# Mutations in a minibinder against an endonuclease domain-containing protein

The target is an endonuclease domain-containing protein from Alphaproteobacteria.

Target sequence: MSEAIERARELRQAQTAAERKLWNVLRNRGVAGYKFRRQVPTGPYYADFLCVEAKLIIELDGSQHGTPEARSYDAQRTAFLESEGYYVIRFWNDHVLTNMDGAIRVIMDALGKQSDFRK

Starting minibinder sequence: MKFEELARLMEEFLEIARKLPGKAGREIAFAGHVLLFKFFDSFSGEDQRKYEGEYNDLSSEFYNIIRQ

Here is the predicted structure of the unmutated complex.
Amino acid sequence: MSEAIERARELRQAQTAAERKLWNVLRNRGVAGYKFRRQVPTGPYYADFLCVEAKLIIELDGSQHGTPEARSYDAQRTAFLESEGYYVIRFWNDHVLTNMDGAIRVIMDALGKQSDFRK
Amino acid sequence: MKFEELARLMEEFLEIARKLPGKAGREIAFAGHVLLFKFFDSFSGEDQRKYEGEYNDLSSEFYNIIRQ
Repeated sequence: MSEAIERARELRQAQTAAERKLWNVLRNRGVAGYKFRRQVPTGPYYADFLCVEAKLIIELDGSQHGTPEARSYDAQRTAFLESEGYYVIRFWNDHVLTNMDGAIRVIMDALGKQSDFRK
Repeated sequence: MKFEELARLMEEFLEIARKLPGKAGREIAFAGHVLLFKFFDSFSGEDQRKYEGEYNDLSSEFYNIIRQ
């Protein structure tokens, strides 16, 4: 019991750290001049980061080895967000924590695609 | 709606959400958070820049209730 609780706490701390690091980069139009918001309610779900202008959602994930229920939930969530017109990209927490420049390049590519599409 | 009016409404949602146990409190917090975002997104760019700090504070308070 205490090991499971400590493991869950460690996973939440890693998620929080990745969220803070990415937010420090995105805030104040820090990536290509786009306005991002964090922790945004979208339909029945929360988006980790949202650019309304580009209809781009950025999601941070802690693990690929979720239960069948967690994978089904993630698929339903993604389908809903895409049906509302959002483009969704995902990063592992470790990717953001260890290779922010790589994450930024992916984000900039996504923003470029969304900008060209809206023209 | 003016931001001051929105902020007072959001404080009422937060007060109610904090008094309610478990799921009921989270549902109220989620509803308030949806309203906060939608109304604030409709504000002028000038007002959004002016009140961004206050918006972010309120948004974080709702999120903290919901993720607990």

All structures and effects on binding described here are computational predictions, not measurements.

## Round 1: E52->F

The mutation E52->F is predicted to destabilize the complex with the target. In the starting design, E52 on binder helix 3 forms a salt bridge with target K35. Phenylalanine has no charge to offer the lysine, which may explain the loss, although the variant cannot be placed reliably enough to read its contacts. The starting design remains the running best.

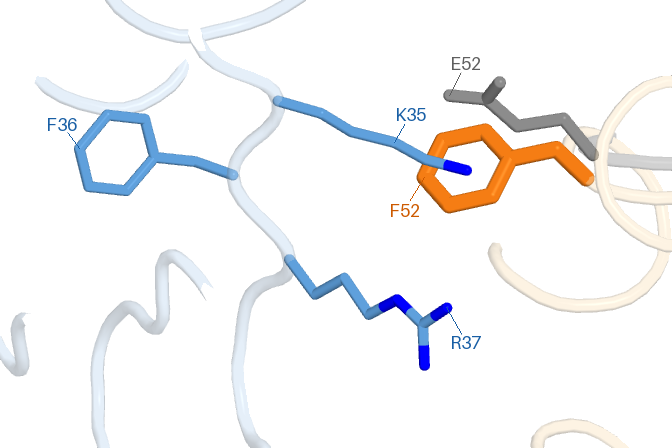
Close-up of E52->F, with the old side chain in gray, the new one in orange and target K35, F36 and R37 in blue. Here and below, any dashes link polar atoms that lie close in one sampled model; a bond that most other predictions lack is treated as absent in the text.

## Round 2: G45->D

Given G45->D, binding is expected to improve greatly. G45, on binder helix 3, has no consistent contact with the target, and the aspartate only grazes target R29 and K35. Nearby, however, target K35 gains a salt bridge from binder D41 and a hydrogen bond from binder Q48, while binder R49 comes close to the like-charged target R29. The added negative charge probably suits this basic patch, and replacing a flexible glycine may also steady the helix. G45->D is carried forward.

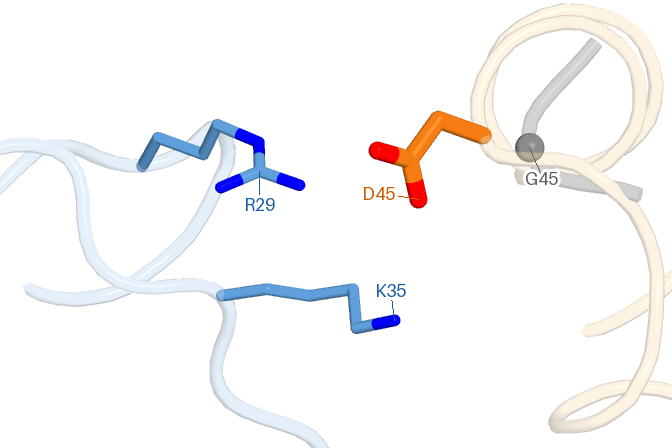
Close-up of G45->D with target R29 and K35.

## Round 3: N56->D

In the N56->D variant, predicted recognition of the target is about equal to that of the running best. N56, on binder helix 3, makes no lasting contact, whereas the aspartate forms a salt bridge with target R38. The cost of stripping water from the charged groups may offset their attraction. The running best is unchanged.

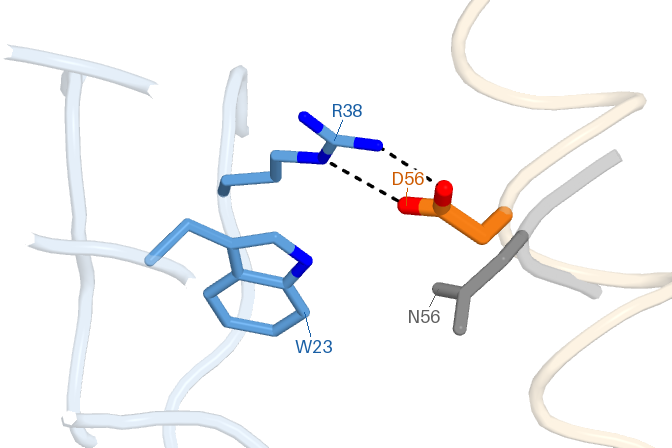
Close-up of N56->D with target W23 and R38.

## Round 4: F40->I

With F40->I, the computed affinity of the binder falls sharply. F40, on binder helix 2, rests against target R37, which isoleucine scarcely reaches. The salt bridges from binder D41 to target K35 and from binder E52 to target R37 also disappear. A flat aromatic ring makes a good surface for an arginine, and here it may hold that side chain in place for other partners. The mutation is dropped.

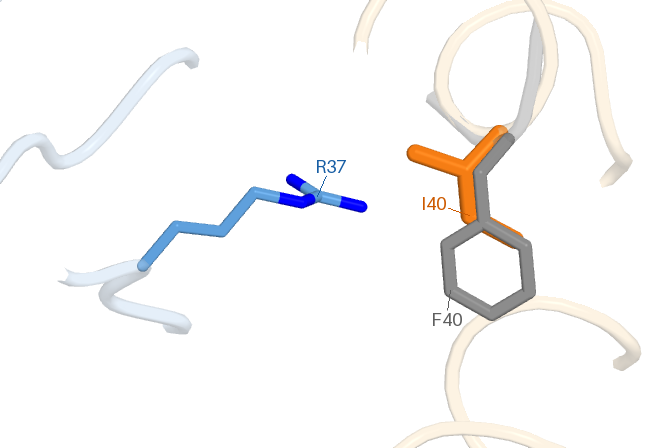
Close-up of F40->I with target R37.

## Round 5: S59->Q

The mutation S59->Q strongly destabilizes the modelled complex. S59, on binder helix 3, lies just within reach of target R38 and Q39, and the glutamine variant has no dependable binding geometry. There may be too little room for a longer side chain, but the contacts do not establish this. Serine stays.

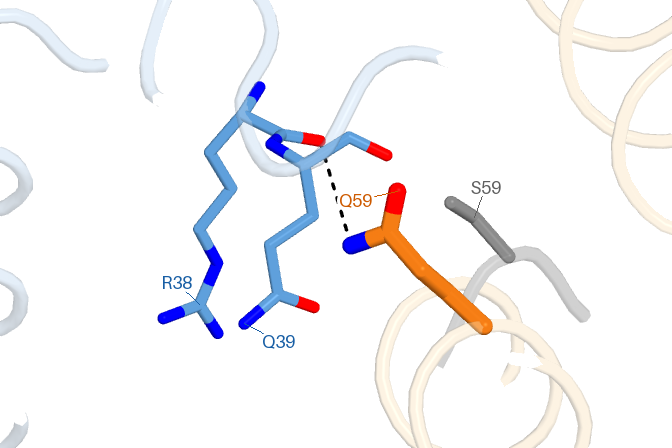
Close-up of S59->Q with target R38 and Q39.

## Round 6: V34->L

Given V34->L, binding is expected to diminish. Valine and leucine at this position on binder helix 2 both sit against target P41, so the contacts do not explain the difference. The more compact valine may simply fit the rigid proline ring better, and it is retained.

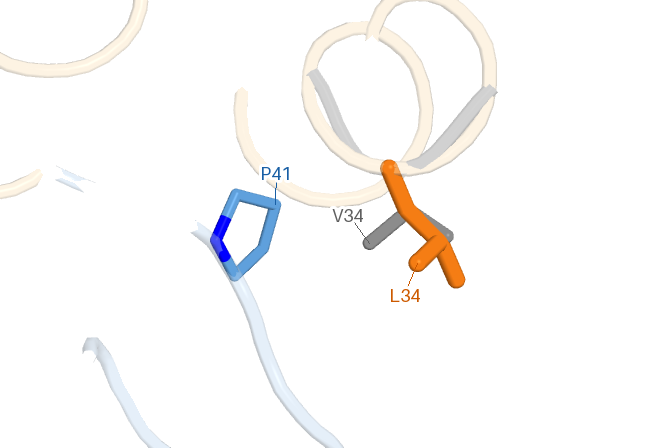
Close-up of V34->L with target P41.

## Round 7: R49->L

In the R49->L variant, predicted recognition is far poorer than in the running best. R49, on binder helix 3, lies against target R29 despite their shared positive charge. Leucine removes the repulsion but keeps no contact of its own. Binder F37 gains packing against target P41, while the salt bridges from binder D41 to target K35 and from binder E52 to target R37 are lost. A hydrophobic side chain seems poorly suited to this charged neighborhood, and the mutation is not kept.

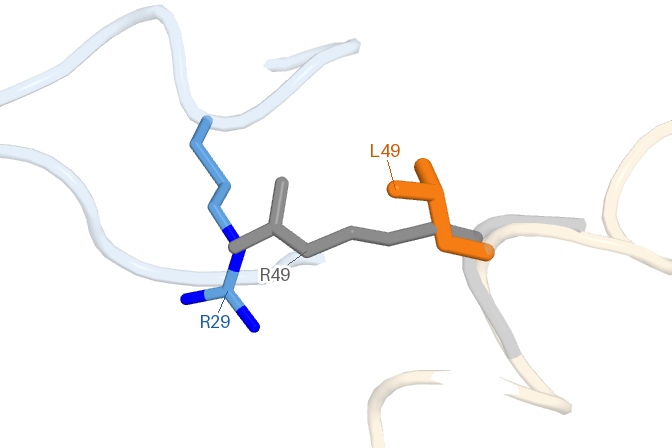
Close-up of R49->L with target R29.

## Round 8: D41->W + Q48->S

With D41->W + Q48->S, predicted affinity falls steeply. In the running best, D41 on binder helix 2 pairs with target K35, and Q48 on binder helix 3 hydrogen-bonds to target K35 and R37. The variant's position on the target is uncertain. Tryptophan replaces a charge with bulk, and serine is probably too short for glutamine's hydrogen bonds, but their effects cannot be separated. Neither is kept.

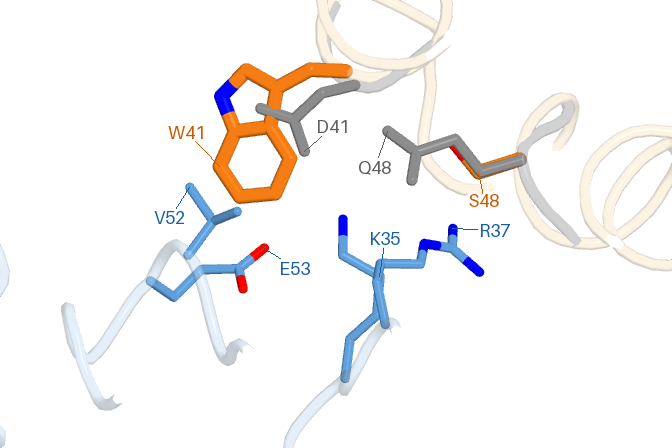
Close-up of D41->W + Q48->S, laid onto the earlier design's pose, with target K35, R37, V52 and E53.

## Round 9: D41->L + Y55->L

The pair D41->L + Y55->L is predicted to destabilize the complex severely. It removes both the binder carboxylate that pairs with target K35 and the ring of Y55, on binder helix 3, that lies against target R37. No well-defined bound arrangement emerges. Leucine supplies neither a charge nor an aromatic face, so either mutation could be responsible. The running best stands.

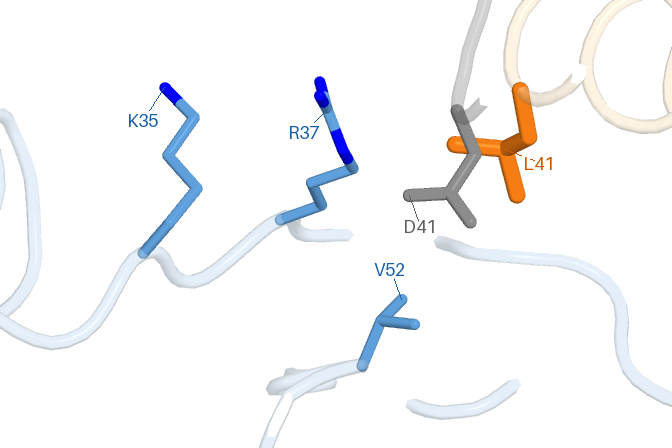
Close-up of D41->L with target K35, R37 and V52.

## Round 10: F37->Y

Given F37->Y, much weaker binding is expected. F37, on binder helix 2, nestles against a hydrophobic patch formed by target V40, L50 and V52. Tyrosine adds only a hydroxyl, yet the variant cannot be positioned with confidence. The patch probably lacks the space or the hydrogen-bonding partner that this group needs. Phenylalanine stays.

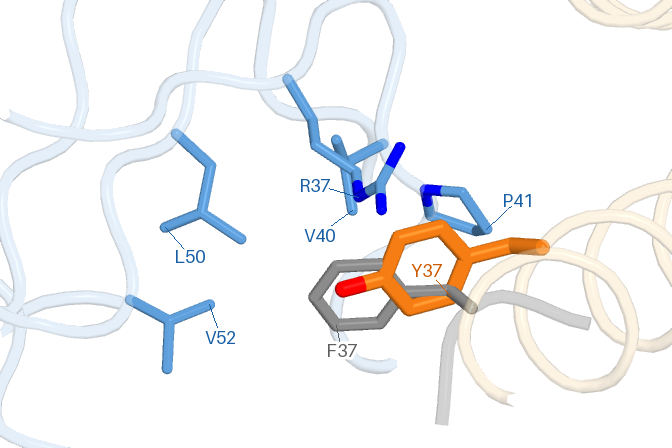
Close-up of F37->Y with target R37, V40, P41, L50 and V52.

## Round 11: N56->D + I66->A

In the N56->D + I66->A variant, predicted recognition is improved over the running best. Binder D56 again forms the salt bridge with target R38 that asparagine lacks. Near the end of binder helix 3, alanine keeps isoleucine's contact with target Y46, and elsewhere binder H33 gains a hydrogen bond to the backbone of target Q39.

Because N56->D alone makes little difference on the same background, the gain appears to need I66->A, either by itself or together with the aspartate. The smaller side chain may let the binder settle closer to the target. Both mutations are carried forward with G45->D.

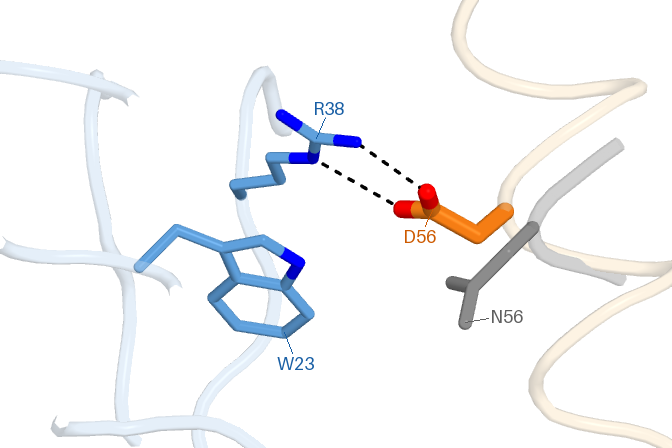
Close-up of N56->D with target W23 and R38.

## Round 12: R67->H

With R67->H, modelled affinity falls. R67, at the end of binder helix 3, has no persistent target contact in the running best, while histidine leans against target Y46. The added contact does not account for the poorer result, and arginine is retained.

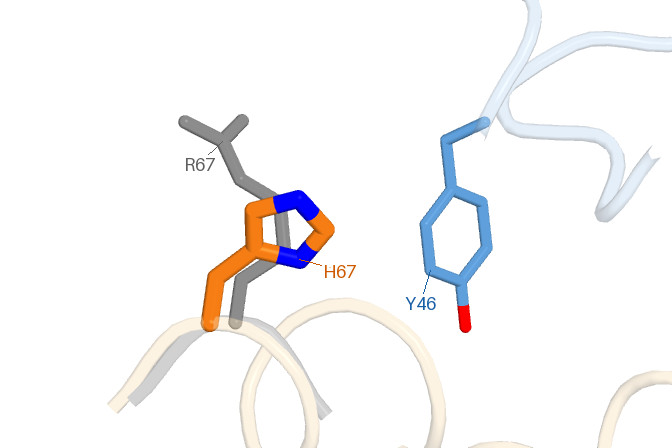
Close-up of R67->H with target Y46.

## Round 13: D56->Y

The mutation D56->Y greatly destabilizes the predicted complex. Tyrosine gives up the salt bridge with target R38, instead lying against target W23 and R38 and hydrogen-bonding to the backbone of that arginine. Binder D41 switches from target K35 to R37, binder D45 takes up target K35, and binder E52 loses its salt bridge with target R37. Binder F37 also meets target P41, and binder R49 is no longer close to target R29. The bulky ring appears to shift the interface at a cost that its new contacts do not repay. Aspartate stays.

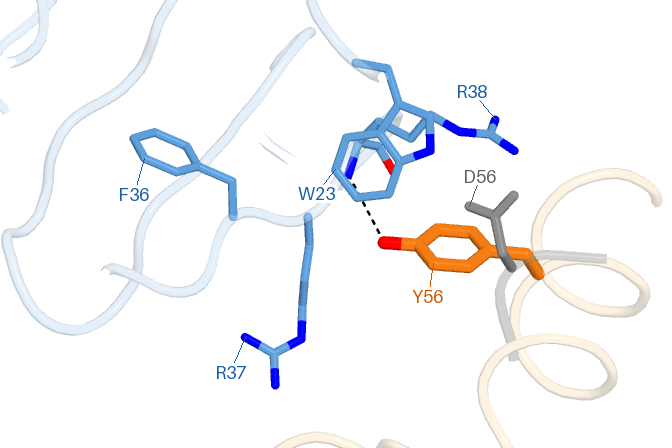
Close-up of D56->Y with target W23, F36, R37 and R38.

## Round 14: D56->F

Given D56->F, binding is expected to be greatly diminished. The binder again loses the charge that pairs with target R38, and this time no reliable complex is obtained. Asparagine also lacks that charge yet performs about as well as aspartate in round 3, so aromatic bulk is the likelier problem at this position. The mutation is discarded.

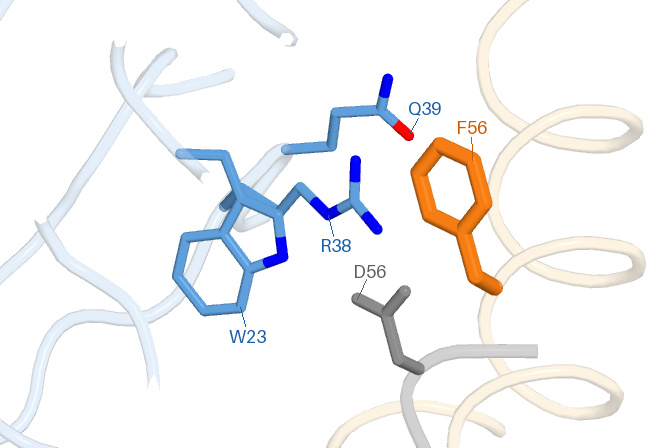
Close-up of D56->F with target W23, R38 and Q39.

## Round 15: H33->R

In the H33->R variant, computed recognition is far poorer than in the running best. H33, on binder helix 2, fits against target P41 and Y46 and hydrogen-bonds to target Y46 and the backbone of target Q39. With arginine, the binder's placement becomes uncertain. A long, flexible cation probably cannot reproduce the packing and hydrogen-bond geometry of the compact ring. Histidine is retained.

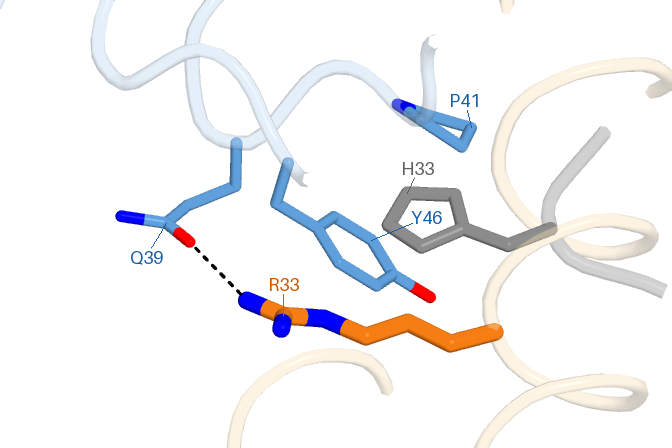
Close-up of H33->R with target Q39, P41 and Y46.

## Round 16: F40->V

With F40->V, predicted affinity falls. Like isoleucine, valine only brushes target R37 where phenylalanine packs against it. Binder E52 gains a salt bridge with target K35, but binder D41 loses its own, and binder H33 loses its hydrogen bond to the backbone of target Q39. Both substitutions suggest that a smaller, beta-branched side chain is a poor replacement for the ring. The running best keeps F40.

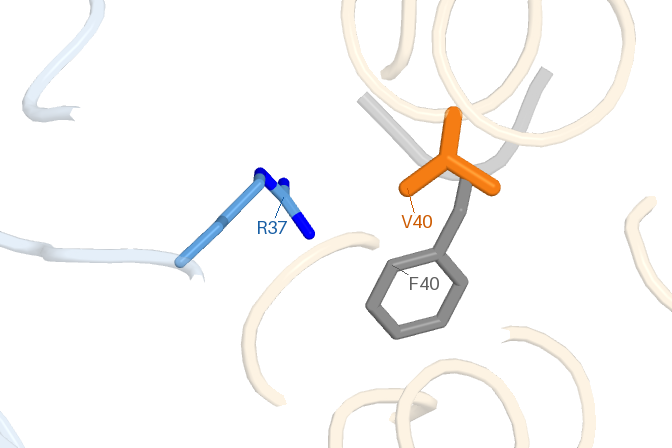
Close-up of F40->V with target R37.

## Round 17: R49->D

The mutation R49->D is predicted to stabilize the complex. Where arginine places a like charge near target R29, aspartate packs against that residue and forms a salt bridge with it. Binder D45 replaces D41 as the salt-bridge partner of target K35, binder Q48 packs against the same lysine, and binder E52 gains a hydrogen bond to the backbone of target N28. Binder F37 loses a contact with target R37. Set beside R49->L, this suggests that the benefit comes from supplying a complementary charge, beyond merely removing the repulsion. R49->D is carried forward.

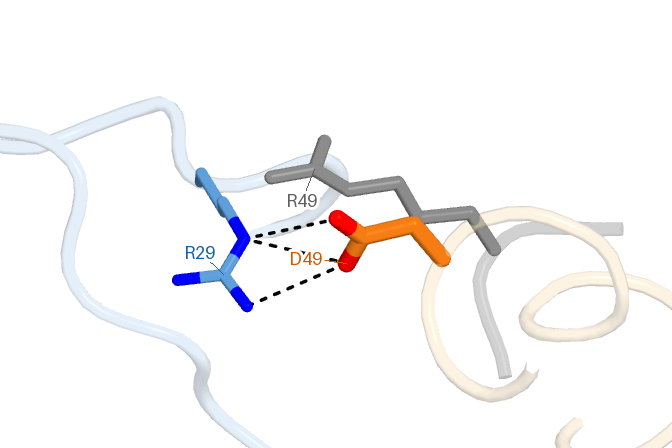
Close-up of R49->D with target R29.

## Round 18: D41->I + Y63->T

Given D41->I + Y63->T, binding is expected to weaken greatly. Binder D41 now only skims target K35 and V52, and isoleucine makes similarly faint contact with target R37. On binder helix 3, threonine touches target Q39 and Y46 as Y63 does, though it has less surface to offer. Target K35 loses its interactions with binder D45 and Q48 and pairs with binder D49 and E52 instead, while binder F37 regains contact with target R37. Either the missing ring or the rearranged polar network could explain the loss, and neither mutation is tested alone. Both are dropped.

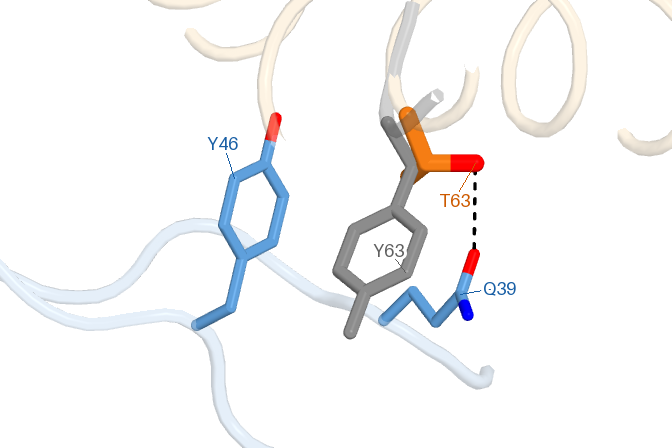
Close-up of Y63->T with target Q39 and Y46.

## The overall best: G45->D + R49->D + N56->D + I66->A

The best design carries G45->D + R49->D + N56->D + I66->A, all on helix 3. It is predicted to bind far better than the starting design, and its interface is modelled with confidence.

Final sequence: MKFEELARLMEEFLEIARKLPGKAGREIAFAGHVLLFKFFDSFSDEDQDKYEGEYDDLSSEFYNIARQ

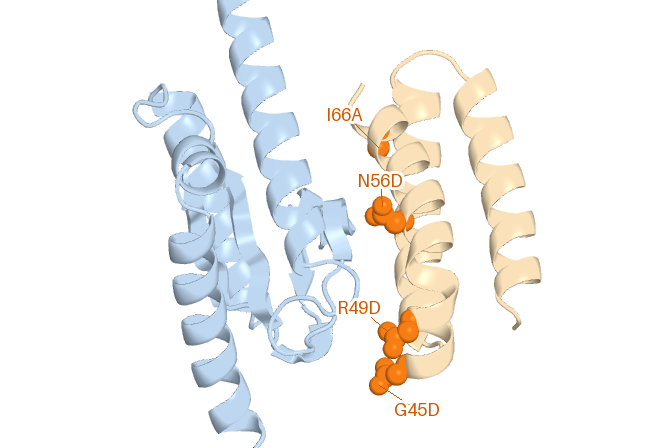
The whole final complex, with the target in pale blue, the binder in pale orange and the side chains that differ from the start as orange spheres.

## What this target wants from a binder

The predictions favor closely fitted rings and hydrophobic side chains on binder helix 2. Binder F37 covers target V40, L50 and V52, and binder F40 lies against target R37. Binder F30, H33 and V34 gather around target P41, with the histidine also hydrogen-bonding to target Y46 and the backbone of target Q39.

On helix 3, they favor acidic and polar side chains facing the target's basic residues. Binder D45, D49, E52 and D56 pair with target K35, R29, R37 and R38, respectively, and binder Q48 hydrogen-bonds to target K35 and R37. The aspartates at binder positions 45 and 49 each improve predicted binding as single mutations, whereas that at 56 features in a gain only alongside alanine at 66. Binder Y55 adds packing against target R37, and binder Y63, A66 and R67 meet target Y46.

The predictions disfavor aromatic residues at binder positions 52 and 56, leucine at 49, glutamine at 59, arginine at 33, histidine at 67 and beta-branched replacements for F40. Even the conservative changes V34->L and F37->Y lower expected binding. The paired mutations that remove binder Q48, Y55 or Y63 also fare poorly, but each alters D41 too, so the case for keeping any one of those residues is less direct.